Designing a nanobody against a DUF2019 domain-containing protein

Target, a DUF2019 domain-containing protein from Bacteroidota: MKKIVDIETALKMFEDASITQVESTENGNYKVGNKNYEKVINAASFLKSQNSIESLFQLLDHQHKGPRLWSACYILHLDEKKAIKVLKEISKQAGIIGSTAEITLDEWKKGNLTFL

Starting nanobody, numbered sequentially along the chain: EVQLVESGGGLVQAGDSLRLSCTASGRIYSNSLFAWFRQAPGKEREFVSVINWTSGSADYADSVRGRFSISADSAKNTVYLQMNSLKPEDTAVYYCAVIQLEKRDDSSATIWYEHWGQGTQVTVSS

All structures and outcomes here are computed rather than measured, so each statement about binding is a prediction from a modelled interface.

1. The first mutant is Asn31Ile/Val50Asn. Binder Asn31, in CDR1, rests against target Glu107, and binder Val50, in CDR2, against target Gly95 and Ile96. On a quick pass, the pair is predicted to be binding-neutral. Ile31 touches target Ile103, Glu107 and Asn112, while Asn50 hydrogen-bonds to target Ser99 and Glu102. The binder shifts and its framework loses contact with target Asn27 and Gly28, so gains and losses may cancel. The starting design remains the parent.

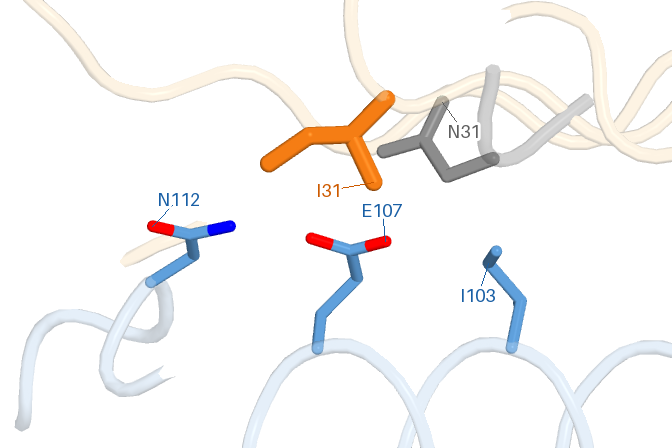
Asn31Ile near target Ile103, Glu107 and Asn112, with the old side chain gray, the new one orange and target residues blue. The close-ups each come from a single predicted structure, whose polar contacts are dashed; a bond that most other predictions lack is treated as absent in the text.

2. Ile111Val shortens a CDR3 side chain that lies against target Tyr37 and Ile41. Should it be adopted, the target is expected to be held about equally tightly. Valine reaches the same residues, suggesting that isoleucine's extra carbon adds little. The parent is unchanged.

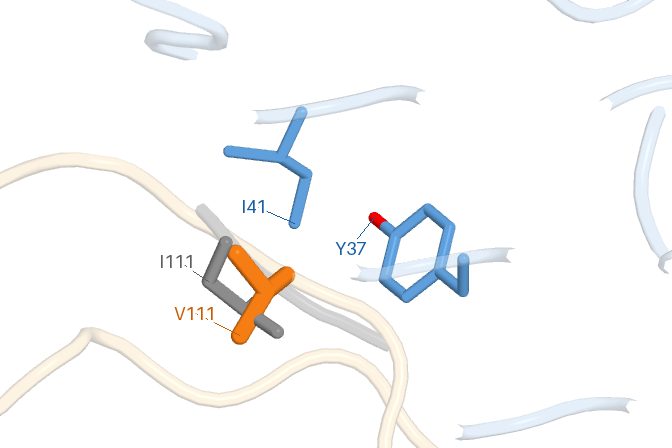
Ile111Val beside target Tyr37 and Ile41.

3. Thr110Asn/Ile111Arg changes that isoleucine and its CDR3 neighbour, Thr110, which hydrogen-bonds to the backbone of target Thr114. As a result of these edits, predicted affinity increases. Asn110 keeps that bonding and touches target Leu113, and binder Ala109 meets target Leu116. Arg111 leaves target Tyr37 but stays against Ile41 and forms a salt bridge with Glu38. Arginine plausibly suits a hydrophobic patch with an acid beside it, although neither edit is tested alone. This mutant becomes the parent.

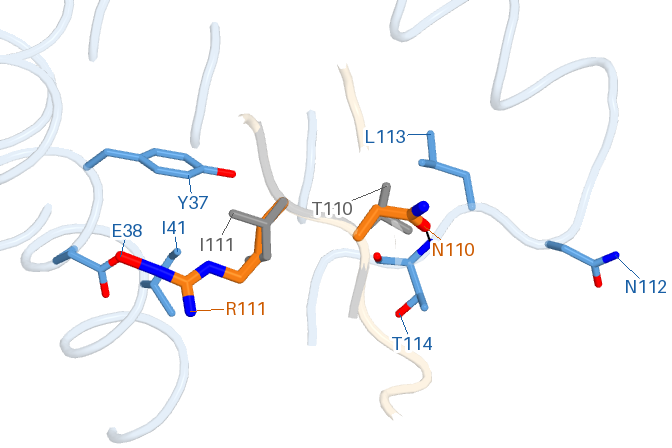
Thr110Asn/Ile111Arg with target Glu38, Ile41, Leu113 and Thr114.

4. Asp59Arg/Leu101Glu alters a CDR2 aspartate touching target Ala94 and a CDR3 leucine touching target Glu107 and Phe115. Where these edits are made, modelled affinity slips. Arg59 gains a salt bridge to target Glu102 and hydrogen bonds to target Ser99 and nearby backbone, but Glu101 finds no lasting partner. Replacing a hydrophobic contact with an acid near target Glu107 probably costs more than the arginine returns. Neither edit is kept.

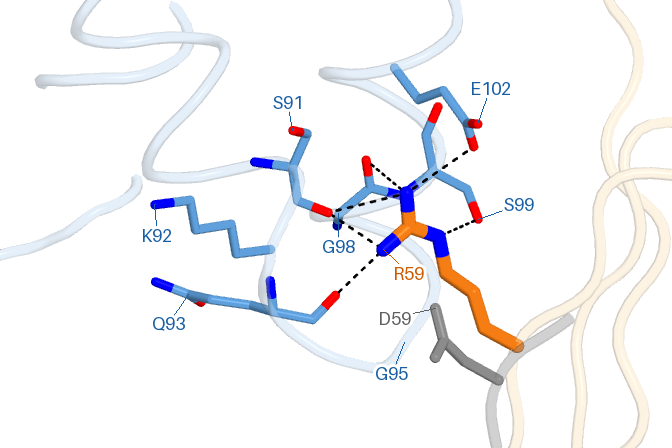
Asp59Arg with target Ser91, Gln93, Gly98, Ser99 and Glu102.

5. Ser108Tyr enlarges a CDR3 residue that only grazes target Thr114. A quick look at the prediction suggests that it hurts binding. Tyr108 meets target Glu107 and makes backbone hydrogen bonds with target Asn112 and Thr114. However, binder Leu101, Ala109 and Asn110 lose their respective contacts with target Glu107, Leu116 and Leu113. The ring may unsettle the surrounding loop, and the parent keeps serine.

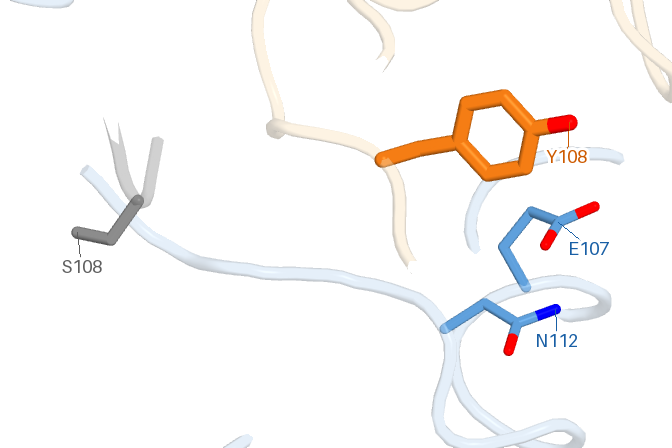
Ser108Tyr near target Glu107 and Asn112, with the old binder laid onto the new pose.

6. Glu114Ser removes a CDR3 charge in marginal contact with target Thr25, Tyr30 and Asn34. Should it be adopted, the predicted hold on the target stays about the same. Serine still brushes target Tyr30 and Asn34, so this position seems to contribute little. The edit is not carried forward.

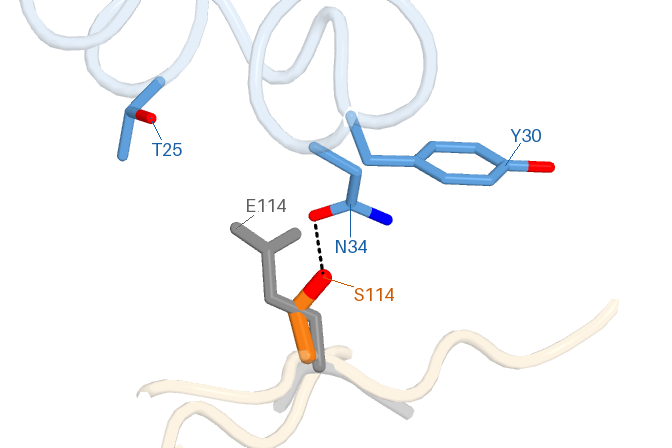
Glu114Ser with target Thr25, Tyr30 and Asn34.

7. Leu33Asp puts an acid in CDR1, where leucine sits against target Ser99 and Ile103. As a result, computed affinity decreases sharply. Asp33 hydrogen-bonds to target Ser99 but loses Ile103. The likely penalty is the lost hydrophobic contact plus the cost of stripping water from a carboxylate with no positive partner. Leucine stays.

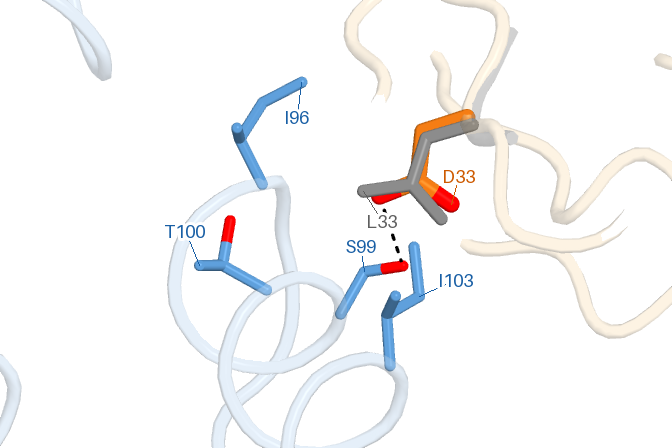
Leu33Asp among target Ile96, Ser99, Thr100 and Ile103.

8. Trp112Phe changes a CDR3 ring nestled among target Tyr37, Trp70, Thr100 and Ile103, in a residue whose backbone hydrogen-bonds to that tyrosine. Where this edit is made, predicted affinity is essentially preserved. Phe112 retains all these contacts and adds target Phe115, so a smaller aromatic ring apparently fills the site adequately. The parent keeps tryptophan.

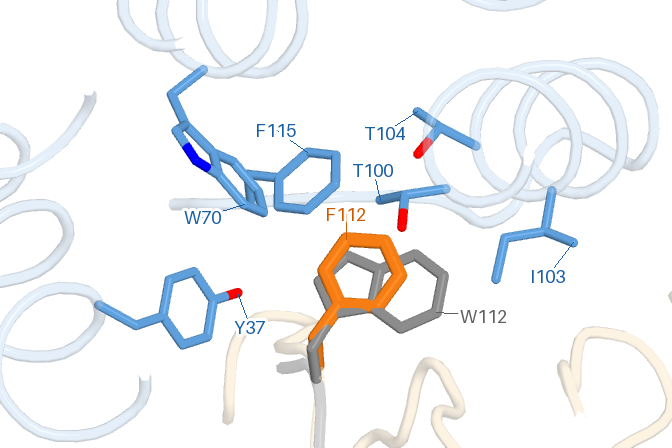
Trp112Phe with target Tyr37, Trp70, Thr100, Ile103 and Phe115.

9. Asn31Tyr/Asn110Phe brings aromatic rings into CDR1 and CDR3. In the parent, Asn31 touches target Ile103 and hydrogen-bonds to Glu107, while Asn110 touches target Leu113 and bonds to Thr114. On a quick pass, the pair seems to hurt modelled binding. Tyr31 merely leans on target Glu107, and Phe110 retains only its backbone pairing with target Thr114. Losing the amides' hydrogen bonds is a plausible cause, and both edits are dropped.

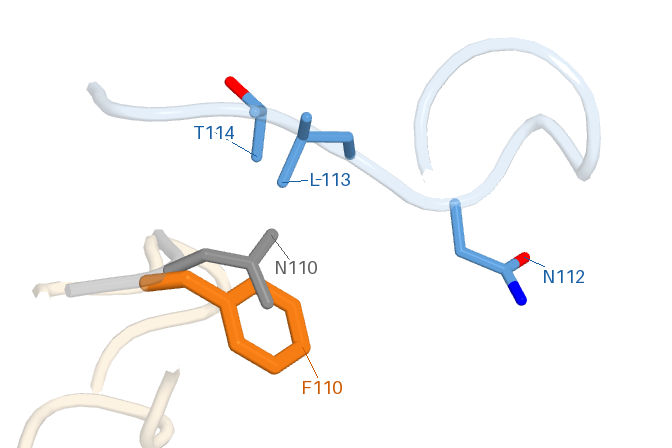
Asn110Phe beside target Asn112, Leu113 and Thr114.

10. Ser57Arg lengthens a CDR2 residue that has no consistent contact with the target. Should it be adopted, the target is predicted to be held more tightly. Arg57 forms a salt bridge with target Glu102 and a hydrogen bond to the backbone of target Ser91, though binder Val50 loses target Gly95. The long, positive side chain probably helps by reaching partners that serine cannot. This mutant becomes the parent.

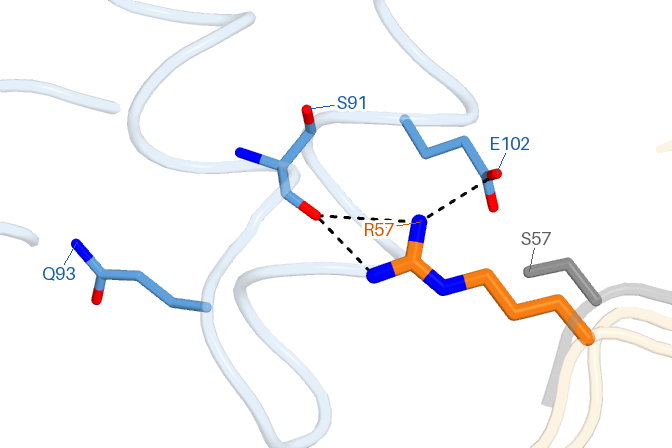
Ser57Arg with target Ser91, Gln93 and Glu102.

11. Ser32Ala/Arg57Ser/Asn110Ser/Arg111Glu spans all three loops. Binder Ser32 skims target Ile103, Asn110 engages target Leu113 and Thr114, and the arginines pair with target Glu102 and Glu38. As a result of these edits, predicted affinity decreases. Ala32 and Ser57 have no stable partners, Ser110 keeps only its backbone bond, and Glu111 touches target Ile41 without a salt bridge. Lost charge pairing likely matters, though the effects cannot be separated. The parent stands.

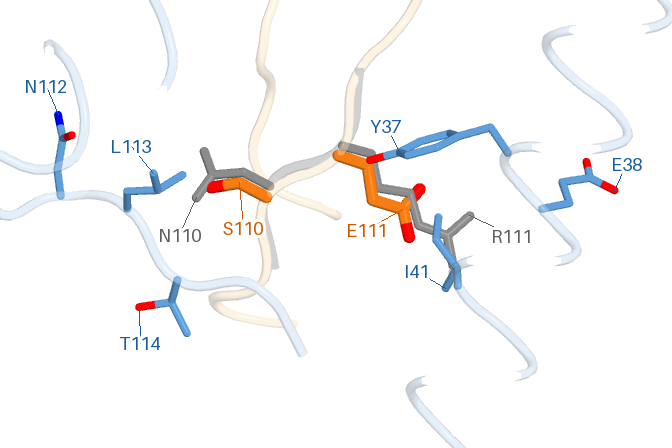
Asn110Ser/Arg111Glu with target Glu38, Ile41, Leu113 and Thr114.

12. Tyr29Phe/Ser32Ala/Leu33Ile/Ile99Tyr combines CDR1 and CDR3 edits. Binder Tyr29 and Ser32 make little or no contact, Leu33 meets target Ser99 and Ile103, and binder Ile99 meets target Ile96. Where these edits are made, computed affinity climbs. Ile33 and Tyr99 keep the same partners, while Phe29 and Ala32 remain unengaged. Binder Ser30 now hydrogen-bonds to target Lys110, and binder Asn52 to target Ser99. The edited residues' own contacts do not explain the gain, which may reflect subtle loop repositioning. All four edits pass into the parent.

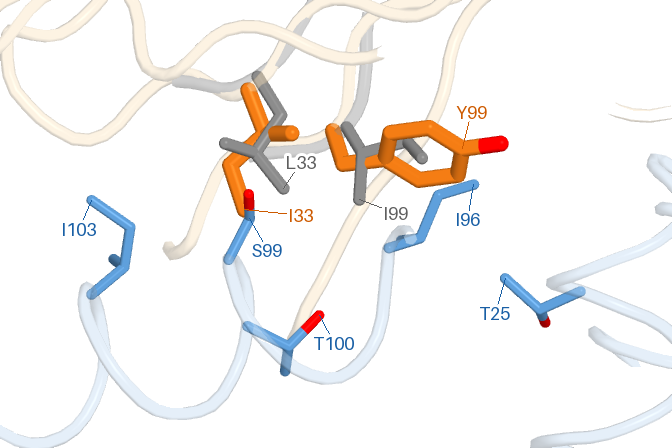
Leu33Ile/Ile99Tyr with target Ile96, Ser99, Thr100 and Ile103.

13. Ser55Asp/Tyr99Arg replaces a CDR2 serine hydrogen-bonded to target Glu102 and the CDR3 ring against target Ile96. At a glance, the pair is predicted to hurt binding. Arg99 keeps that contact and bonds to target Thr100, but Asp55 loses the serine's bond and lies near target Asp106. Repulsion between the acids is a reasonable suspect, though the arginine may contribute. Neither edit is kept.

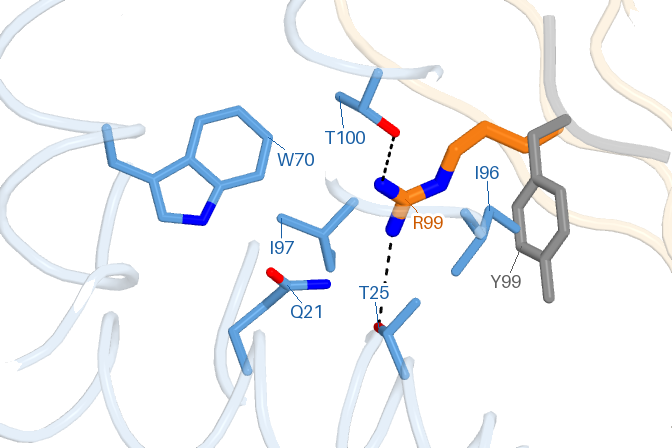
Tyr99Arg with target Trp70, Ile96 and Thr100.

14. Next is Asn31Asp/Asn52Gly/Lys103Ala/Asn110Ser. Binder Asn31 touches target Glu107, and Asn52, in CDR2, bonds to target Ser99 and Glu102 while touching Ile103. In CDR3, Lys103 and Asn110 bond to the backbone of target Asn112 and Thr114, respectively. Should these edits be adopted, the target is expected to be held far more weakly. Gly52 and Ala103 disengage, Ser110 keeps only its backbone bond, and Asp31 faces the like charge of target Glu107. Several penalties probably add up, and the parent is retained.

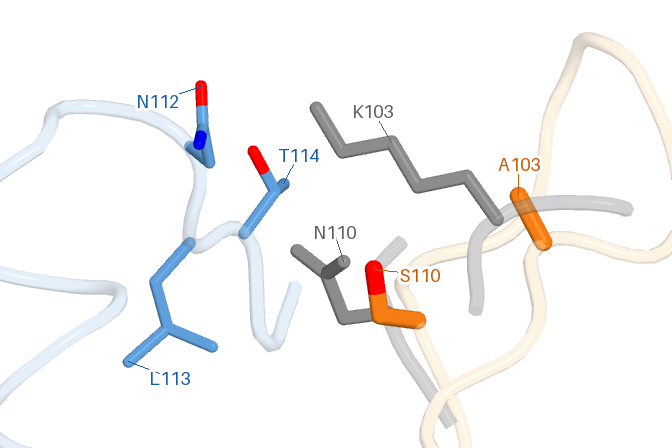
Lys103Ala/Asn110Ser beside target Asn112, Leu113 and Thr114.

15. Arg111Ile/Trp112Pro changes the CDR3 arginine paired with target Glu38 and the ring lodged among target Tyr37, Trp70, Thr100 and Ile103. As a result, modelled affinity decreases steeply. Ile111 scarcely reaches target Ile41, and Pro112 touches only target Tyr37 and Trp70. Proline has no backbone NH, and the hydrogen bond to that tyrosine disappears. An underfilled pocket and the lost polar contacts probably share the blame. Both edits are discarded.

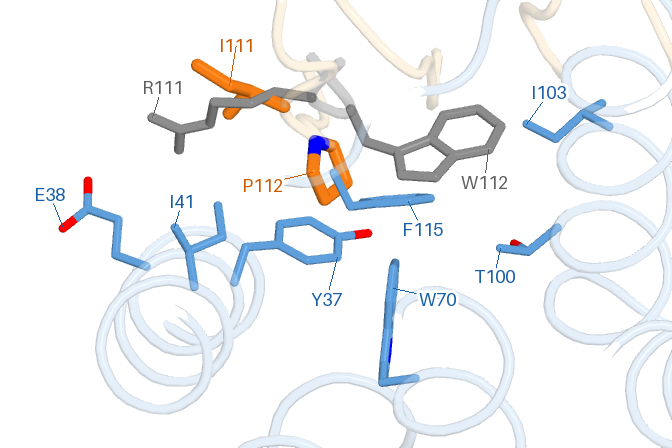
Arg111Ile/Trp112Pro with target Tyr37, Glu38, Ile41 and Trp70.

16. Asn110Phe/Trp112Asn alters the same pocket residue along with the CDR3 link to target Leu113 and Thr114. Where these edits are made, predicted affinity falls a long way. Phe110 loses even the backbone pairing, and binder Asn112 only brushes target Asn34. Since Phe110 keeps that pairing in mutant 9, removing the tryptophan may be what dislodges the loop. The parent is unchanged.

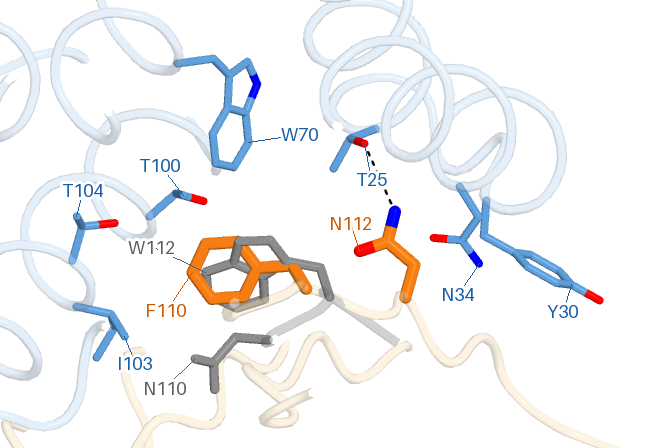
Asn110Phe/Trp112Asn near target Asn34, Trp70 and Thr104, with the old binder laid onto the new pose.

17. Ile33Tyr/Asn52His/Ser108Thr/Trp112Ala again spans the three loops. Binder Ile33 and Asn52 both meet target Ser99 and Ile103, Ser108 grazes target Thr114, and Trp112 occupies the pocket. A quick pass predicts that the set hurts binding severely. Tyr33 touches target Ile96 and Ile103 and bonds to Thr100, but His52 loses the asparagine's hydrogen bonds, Thr108 has no steady partner, and Ala112 leaves the pocket. The missing aromatic anchor is a likely contributor, though it is not isolated here. None of the edits is kept.

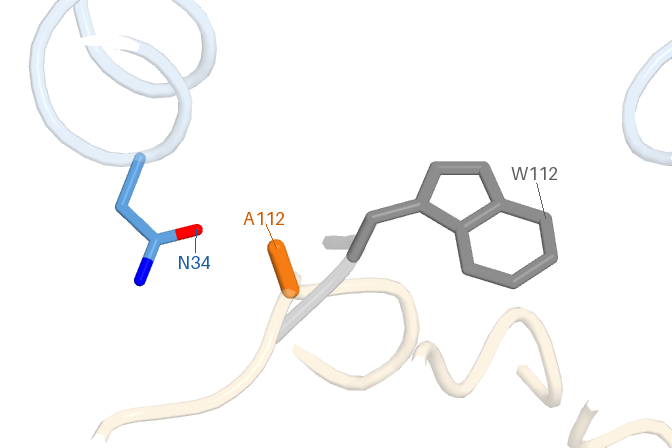
Trp112Ala near target Asn34, with the old binder laid onto the new pose.

The best design overall is mutant 12, which is predicted to bind far better than the start and has a confidently modelled interface. Relative to the start, it carries Tyr29Phe/Ser32Ala/Leu33Ile/Ser57Arg/Ile99Tyr/Thr110Asn/Ile111Arg.

Final sequence: EVQLVESGGGLVQAGDSLRLSCTASGRIFSNAIFAWFRQAPGKEREFVSVINWTSGRADYADSVRGRFSISADSAKNTVYLQMNSLKPEDTAVYYCAVYQLEKRDDSSANRWYEHWGQGTQVTVSS

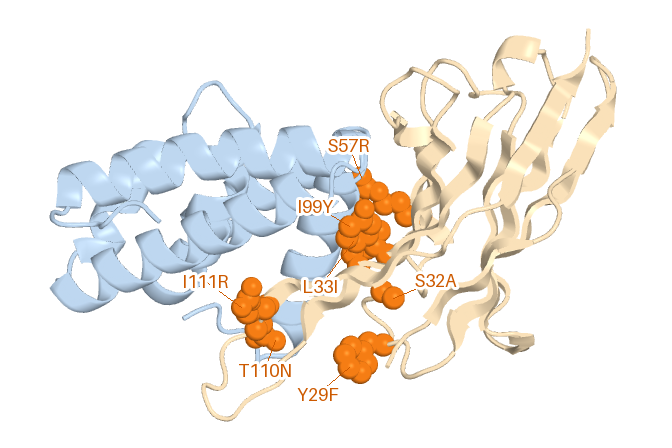
The whole final complex, with the target pale blue, the binder pale orange and side chains that differ from the start as orange spheres.

The predictions favor an aromatic residue, tryptophan or phenylalanine, at binder position 112, in the pocket formed by target Tyr37, Trp70, Thr100 and Ile103. They favor a branched hydrophobic residue at position 33 against target Ile103, and probably leucine at 101 against target Phe115. Binder Tyr99 and the framework's Phe37 and Phe47 cover target Ile96.

Around this core, the predictions favor positive charges and hydrogen-bonding groups facing the target's acids and exposed backbone. Binder Arg57, paired with target Glu102, is the clearest case. Binder Asn110 and Arg111 are favored as a pair, engaging target Thr114 and Glu38, and binder Asn52 and Ser55 appear worth keeping on less direct evidence.

The predictions disfavor removing the ring at binder position 112, although that is only tested alongside other edits, and placing a bulky tyrosine at 108. They also disfavor new acids, most clearly at 33 and, within combined mutants, at 31, 55, 101 and 111. A new contact seems most useful when it leaves the hydrophobic core and the CDR3 backbone pairing intact.